# Mutating a minibinder against a DUF2190 family protein

The target is a DUF2190 family protein from Hyphomicrobiales.

Target sequence: MRNFIQPGKVITAVAPSGGVVSGGFYKIGAFFGIATTTKAVGENFELDISGGVYELPKTSAEGWAFGDTIYATSGGLMTTVSSGNTKVGTAAAIAANPSGSGLVKLNNNF

Starting binder: SEELQDIESLADVLEFRMEIGVKSEEELRQFLRVIRRLMRLFRRNVRRASPGRRRYYRRVIARSMRYYRRMRREIARRNQ

All structures and outcomes here are computed predictions, and no binding has been measured.

## F31H

The binder mutation F31H is predicted to weaken binding sharply. F31, on helix 2, rests against target F66, and the mutant has no reliable bound position. Histidine keeps a ring but is smaller and more polar, probably making it a poor partner for the hydrophobic phenyl group.

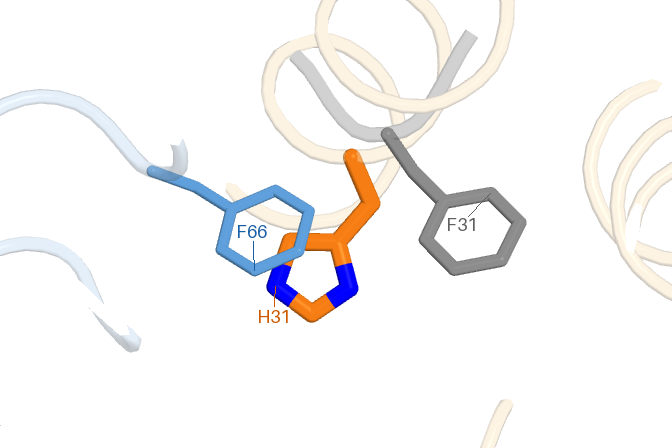
F31H laid onto the earlier pose beside target F66, with the old side chain gray, the new one orange and the target blue. Only one of the repeated predictions is pictured each time, with dashes for its possible hydrogen bonds; only those that persist from model to model count as bonds in the text.

## S9A/R48N

S9A/R48N comes out far behind in the prediction. S9, on helix 1, grazes target T90, K105 and N107, while alanine grazes only T90 and N107. Position 48 has no stable target contact with either side chain. Losing the serine hydroxyl near polar groups may matter, but the two mutations cannot be separated.

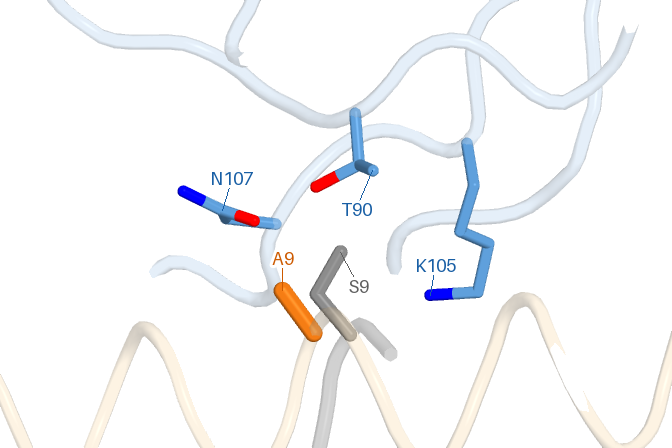
S9A with target T90, K105 and N107.

## V34Y

With V34Y, predicted affinity decreases steeply. V34 on helix 2 also touches target F66, and the mutant cannot be placed with confidence. Tyrosine is probably too bulky for a space that suits compact valine.

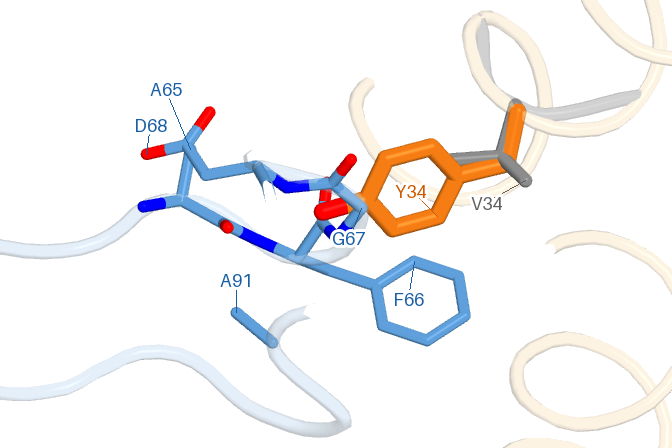
V34Y laid onto the earlier pose, with target A65, F66, G67, D68 and A91.

## E8Q

E8Q outperforms the starting design in silico and becomes the current lead. Neither side chain at this helix 1 position holds a steady contact with the target, so the contacts do not explain the gain. Removing a negative charge while keeping a similar shape may contribute.

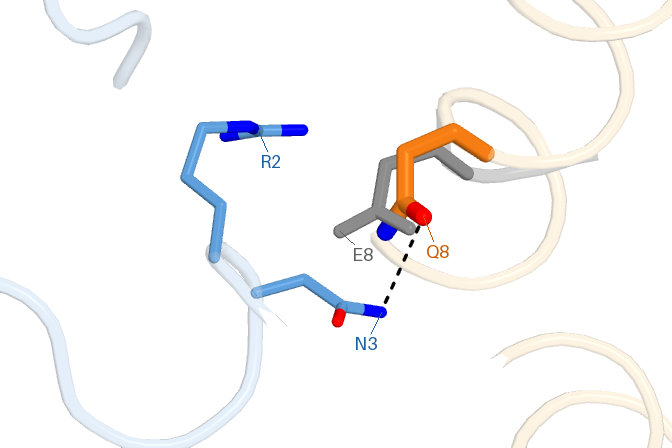
E8Q with target R2 and N3.

## L14N

L14N is predicted to diminish binding greatly. L14 meets target F66 from helix 1, and with asparagine no convincing complex emerges. A short, polar amide likely cannot replace the hydrophobic cover that leucine gives the ring.

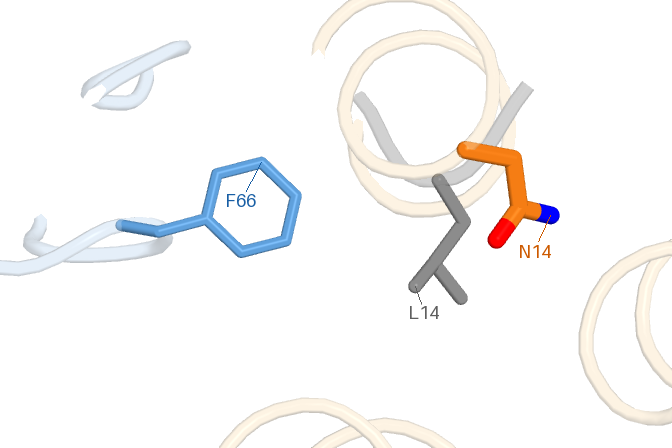
L14N laid onto the earlier pose beside target F66.

## Q8S/F31L

In silico, Q8S/F31L underperforms the current lead by a wide margin. Q8 has no stable target contact, whereas F31 lies against target F66, and the mutant's placement is uncertain. Lost aromatic packing is a plausible cause, though Q8S may share the blame.

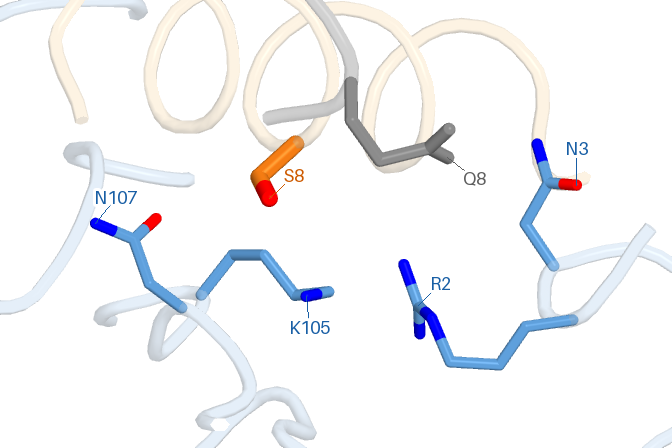
Q8S laid onto the earlier pose, with target R2, N3, K105 and N107.

## E2W

Predicted affinity decreases with E2W. E2, near the start of helix 1, forms a salt bridge with target K87, while tryptophan finds no lasting partner. Binder R17 also loses a hydrogen bond to the backbone of target A92. An acid appears to serve better beside the lysine than a large neutral ring.

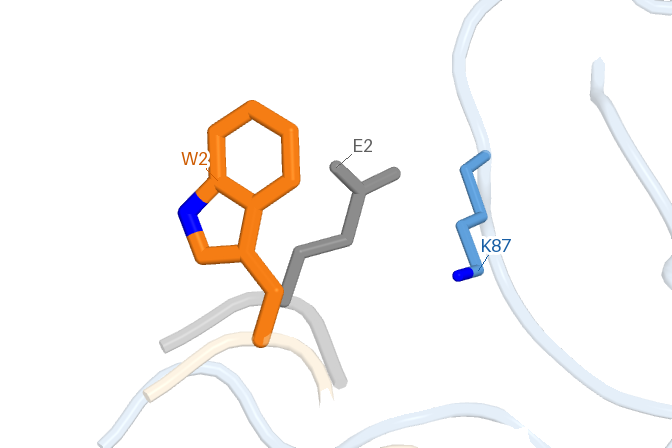
E2W beside target K87.

## Q30I/Y57N

Q30I/Y57N is predicted to weaken binding severely. Q30 on helix 2 fits against target A65, F66 and I94 and hydrogen bonds to the F66 backbone, a bond isoleucine's side chain cannot make. Y57 on helix 3 has no stable target contact but could support the binder's fold. Either mutation might explain why the mutant no longer docks reliably.

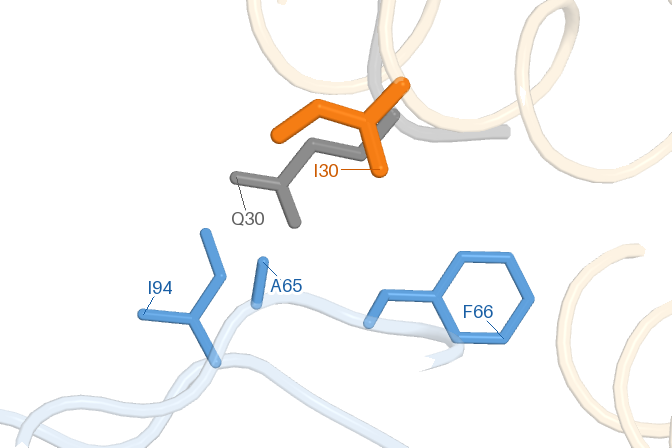
Q30I with target A65, F66 and I94.

## S9A/Q30H

The prediction puts S9A/Q30H far behind, with no dependable binding mode. In the current lead, S9 hydrogen bonds to target N107 and Q30 to the backbone of target F66. Alanine lacks the hydroxyl, and histidine may not reproduce glutamine's geometry, so both bonds could be at stake.

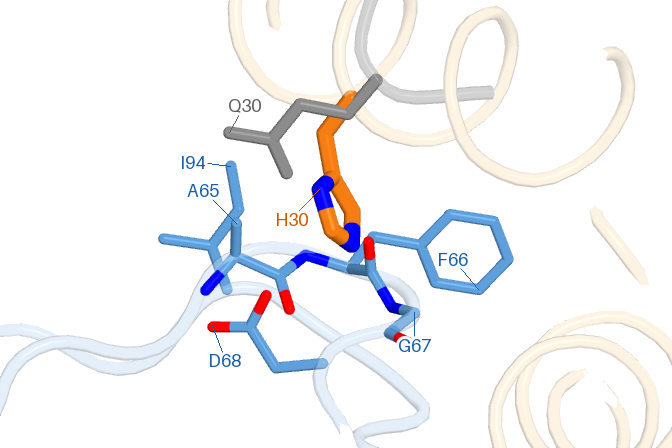
Q30H laid onto the earlier pose, with target A65, F66, G67, D68 and I94.

## R17F/R33M

R17F/R33M greatly underperforms in silico. R17 on helix 1 lies along target F66 and hydrogen bonds to the backbone of target A92, while R33 on helix 2 bonds to the F66 backbone. Neither new side chain can donate a hydrogen bond, which may be why the mutant has no well-defined complex. Their separate effects are unknown.

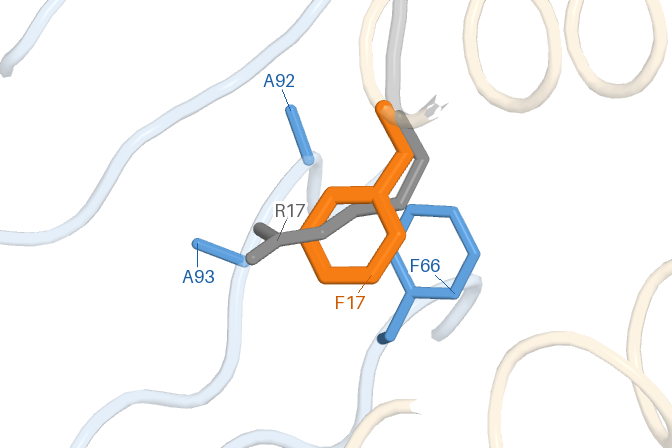
R17F with target F66, A92 and A93.

## S9N

S9N is predicted to strengthen binding and joins E8Q in the current lead. Serine hydrogen bonds only to target N107, whereas asparagine bonds to target T90, K105 and N107 and nestles against T90 and K105. Its amide reaches farther and offers separate donor and acceptor groups, which likely suits this polar patch. Binder Q5 also gains a hydrogen bond to target N108, while R17 loses its bond to target A92.

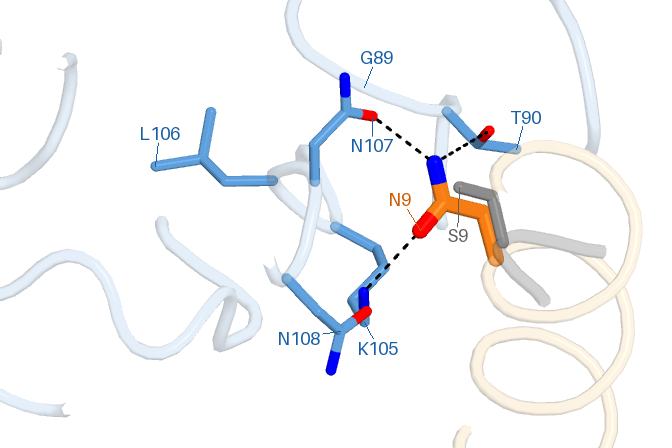
S9N with target residues including T90, K105, N107 and N108.

## R17Q/R63E

R17Q/R63E comes out ahead in the prediction, and both mutations are carried forward. Q17 keeps arginine's packing against target F66, and position 63 on helix 3 has no stable target contact before or after. Elsewhere, binder Q5, Q8 and R53 now meet target F110. This added packing or the reduced positive charge may help, but neither mutation can be credited alone.

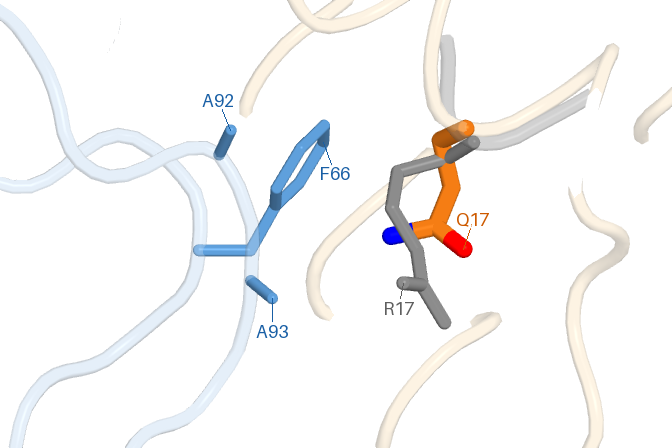
R17Q with target F66, A92 and A93.

## L14Y

Predicted affinity decreases sharply with L14Y. Tyrosine still touches target F66, as leucine does, but binder Q5, Q8 and R53 all lose target F110. The larger side chain may shift the binder enough to disturb another part of the interface.

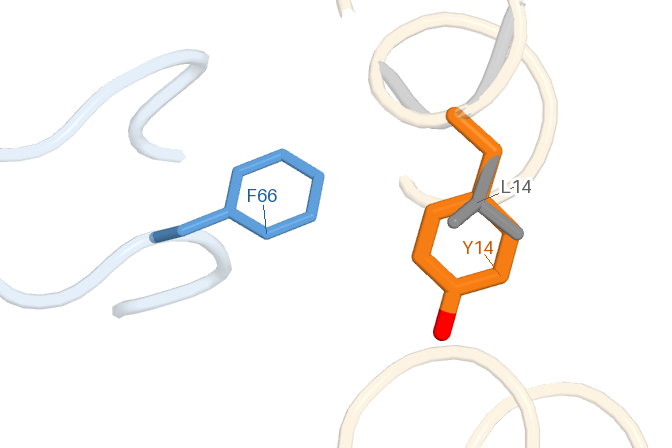
L14Y beside target F66.

## V13W/Q17D

V13W/Q17D is predicted to diminish binding drastically, and its bound position is unresolved. V13 on helix 1 sits among target F66, T90, A92 and K105, where tryptophan probably cannot fit. Aspartate also replaces Q17 with a shorter, charged group next to target F66, so both mutations may hurt.

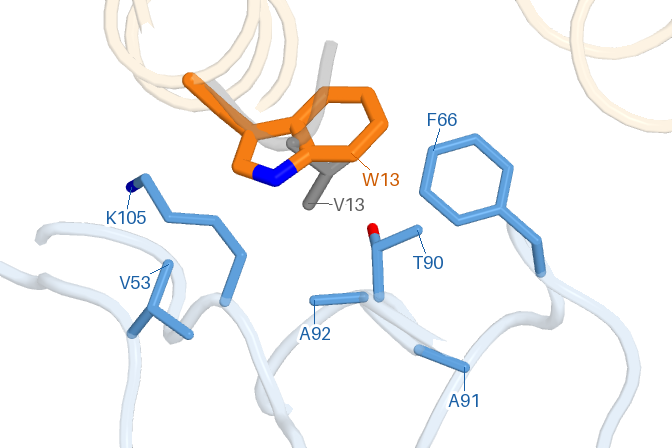
V13W with target V53, F66, T90, A91, A92 and K105.

## D6L/L14A

D6L/L14A falls far behind the current lead in the prediction and yields no trustworthy complex. Leucine cannot keep the salt bridge from D6 on helix 1 to target K87, and alanine removes most of the side chain that L14 presents to target F66. Either loss could account for the result.

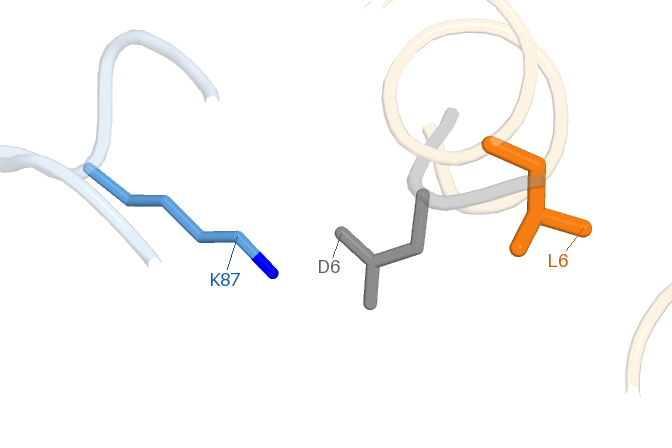
D6L laid onto the earlier pose beside target K87.

## R54Q

R54Q leaves predicted affinity about unchanged and is not kept. Neither residue at this helix 3 position steadily engages the target. Binder Q5 and Q8 lose their packing against target F110, suggesting that those particular contacts contribute little.

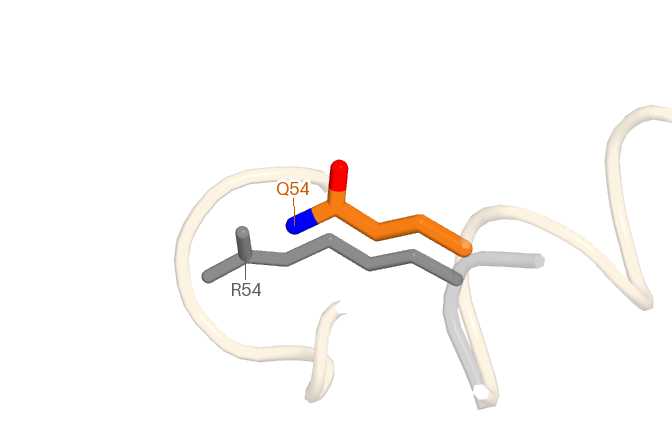
R54Q, with no target residue close enough to be drawn.

## Q8F

The Q8F mutant underperforms heavily in silico. Q8 touches target F110 in the current lead, yet phenylalanine gives no credible docked structure. Although two phenyl rings can pack well, this position may lack the room or geometry for a rigid ring.

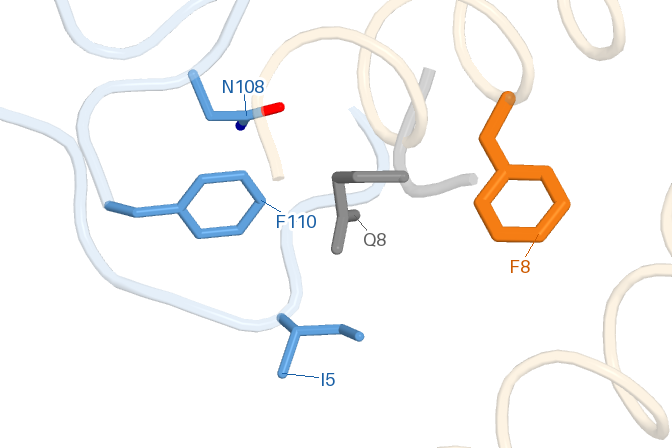
Q8F laid onto the earlier pose, with target I5, N108 and F110.

## K23E/R53E

K23E/R53E is predicted to weaken binding. Loop position 23 has no stable target contact either way. R53 on helix 3 leans on target F110, but glutamate does not, and binder Q5 and Q8 lose F110 too. Arginine's longer reach may matter, although the two charge reversals are not tested separately.

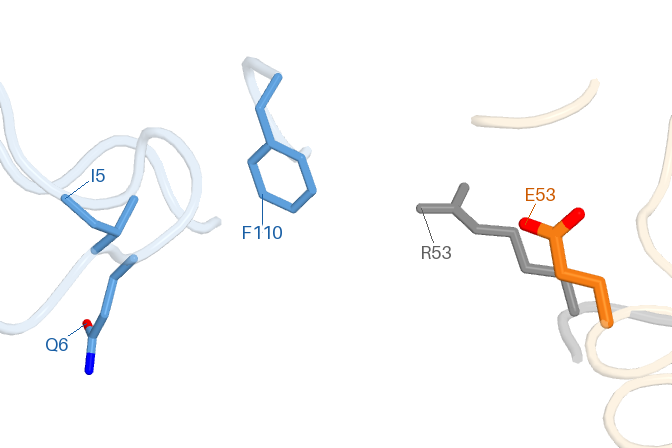
R53E with target I5, Q6 and F110.

## L10V/E27D

With L10V/E27D, predicted affinity decreases greatly and the binder's placement becomes uncertain. L10 on helix 1 only brushes target G67 and T90, and E27 on helix 2 only brushes target I94. Such light contacts do not explain the loss. Both replacements are shorter and less favorable in helices, so the binder's own structure may suffer.

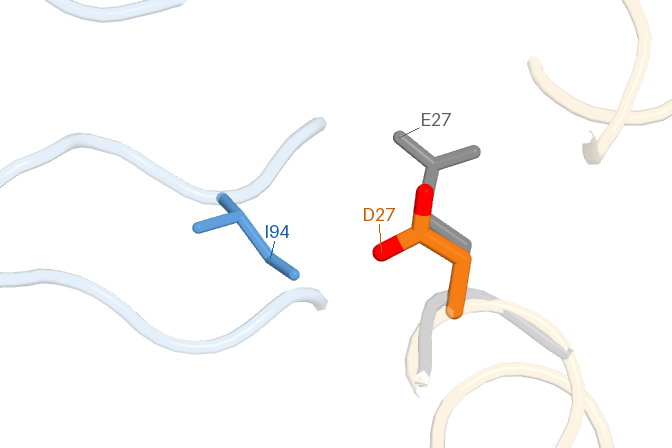
E27D beside target I94.

## The final design

The best design overall carries E8Q/S9N/R17Q/R63E. It comes out far ahead of the start in the prediction, with a confidently modelled interface.

Final binder: SEELQDIQNLADVLEFQMEIGVKSEEELRQFLRVIRRLMRLFRRNVRRASPGRRRYYRRVIAESMRYYRRMRREIARRNQ

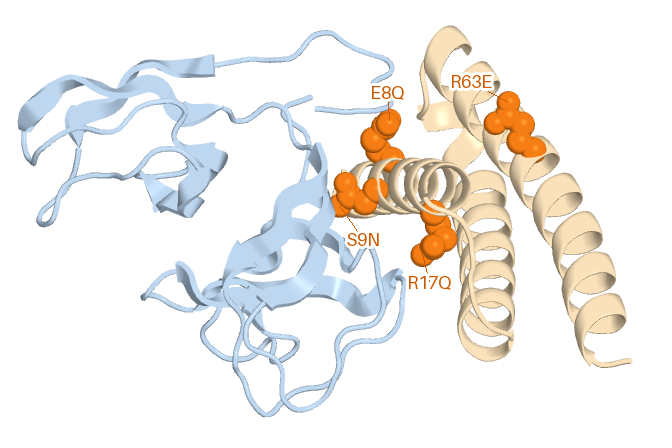
The final complex, with the target pale blue, the binder pale orange and side chains that differ from the start as orange spheres.

## What this target wants from a binder

The predictions favor a closely fitted enclosure around target F66, built from binder V13, L14, F31 and V34 and flanked by Q17 and Q30. Compact hydrophobic side chains appear to suit 13 and 34, leucine 14, and phenylalanine 31. Binder F16 extends the packing to target V53, A92 and L103, while binder Q30 and R37 hydrogen bond to the target backbone at F66 and G67, respectively.

Beside this cluster, the predictions favor polar groups on helix 1. Asparagine at 9 links target T90, K105 and N107, acids at 2 and 6 pair with target K87, and D12 pairs with target K105. Glutamine is the preferred residue of those tried at 8, and the long side chain of binder R53 may help by reaching target F110.

The predictions disfavor histidine at 31, asparagine at 14, tyrosine at 14 or 34, and large rings at 2 or 8. The double mutants also caution, less directly, against adding bulk at 13, removing hydrogen bonding groups at 9, 17, 30 or 33, and shortening helix residues merely because they make little contact with the target.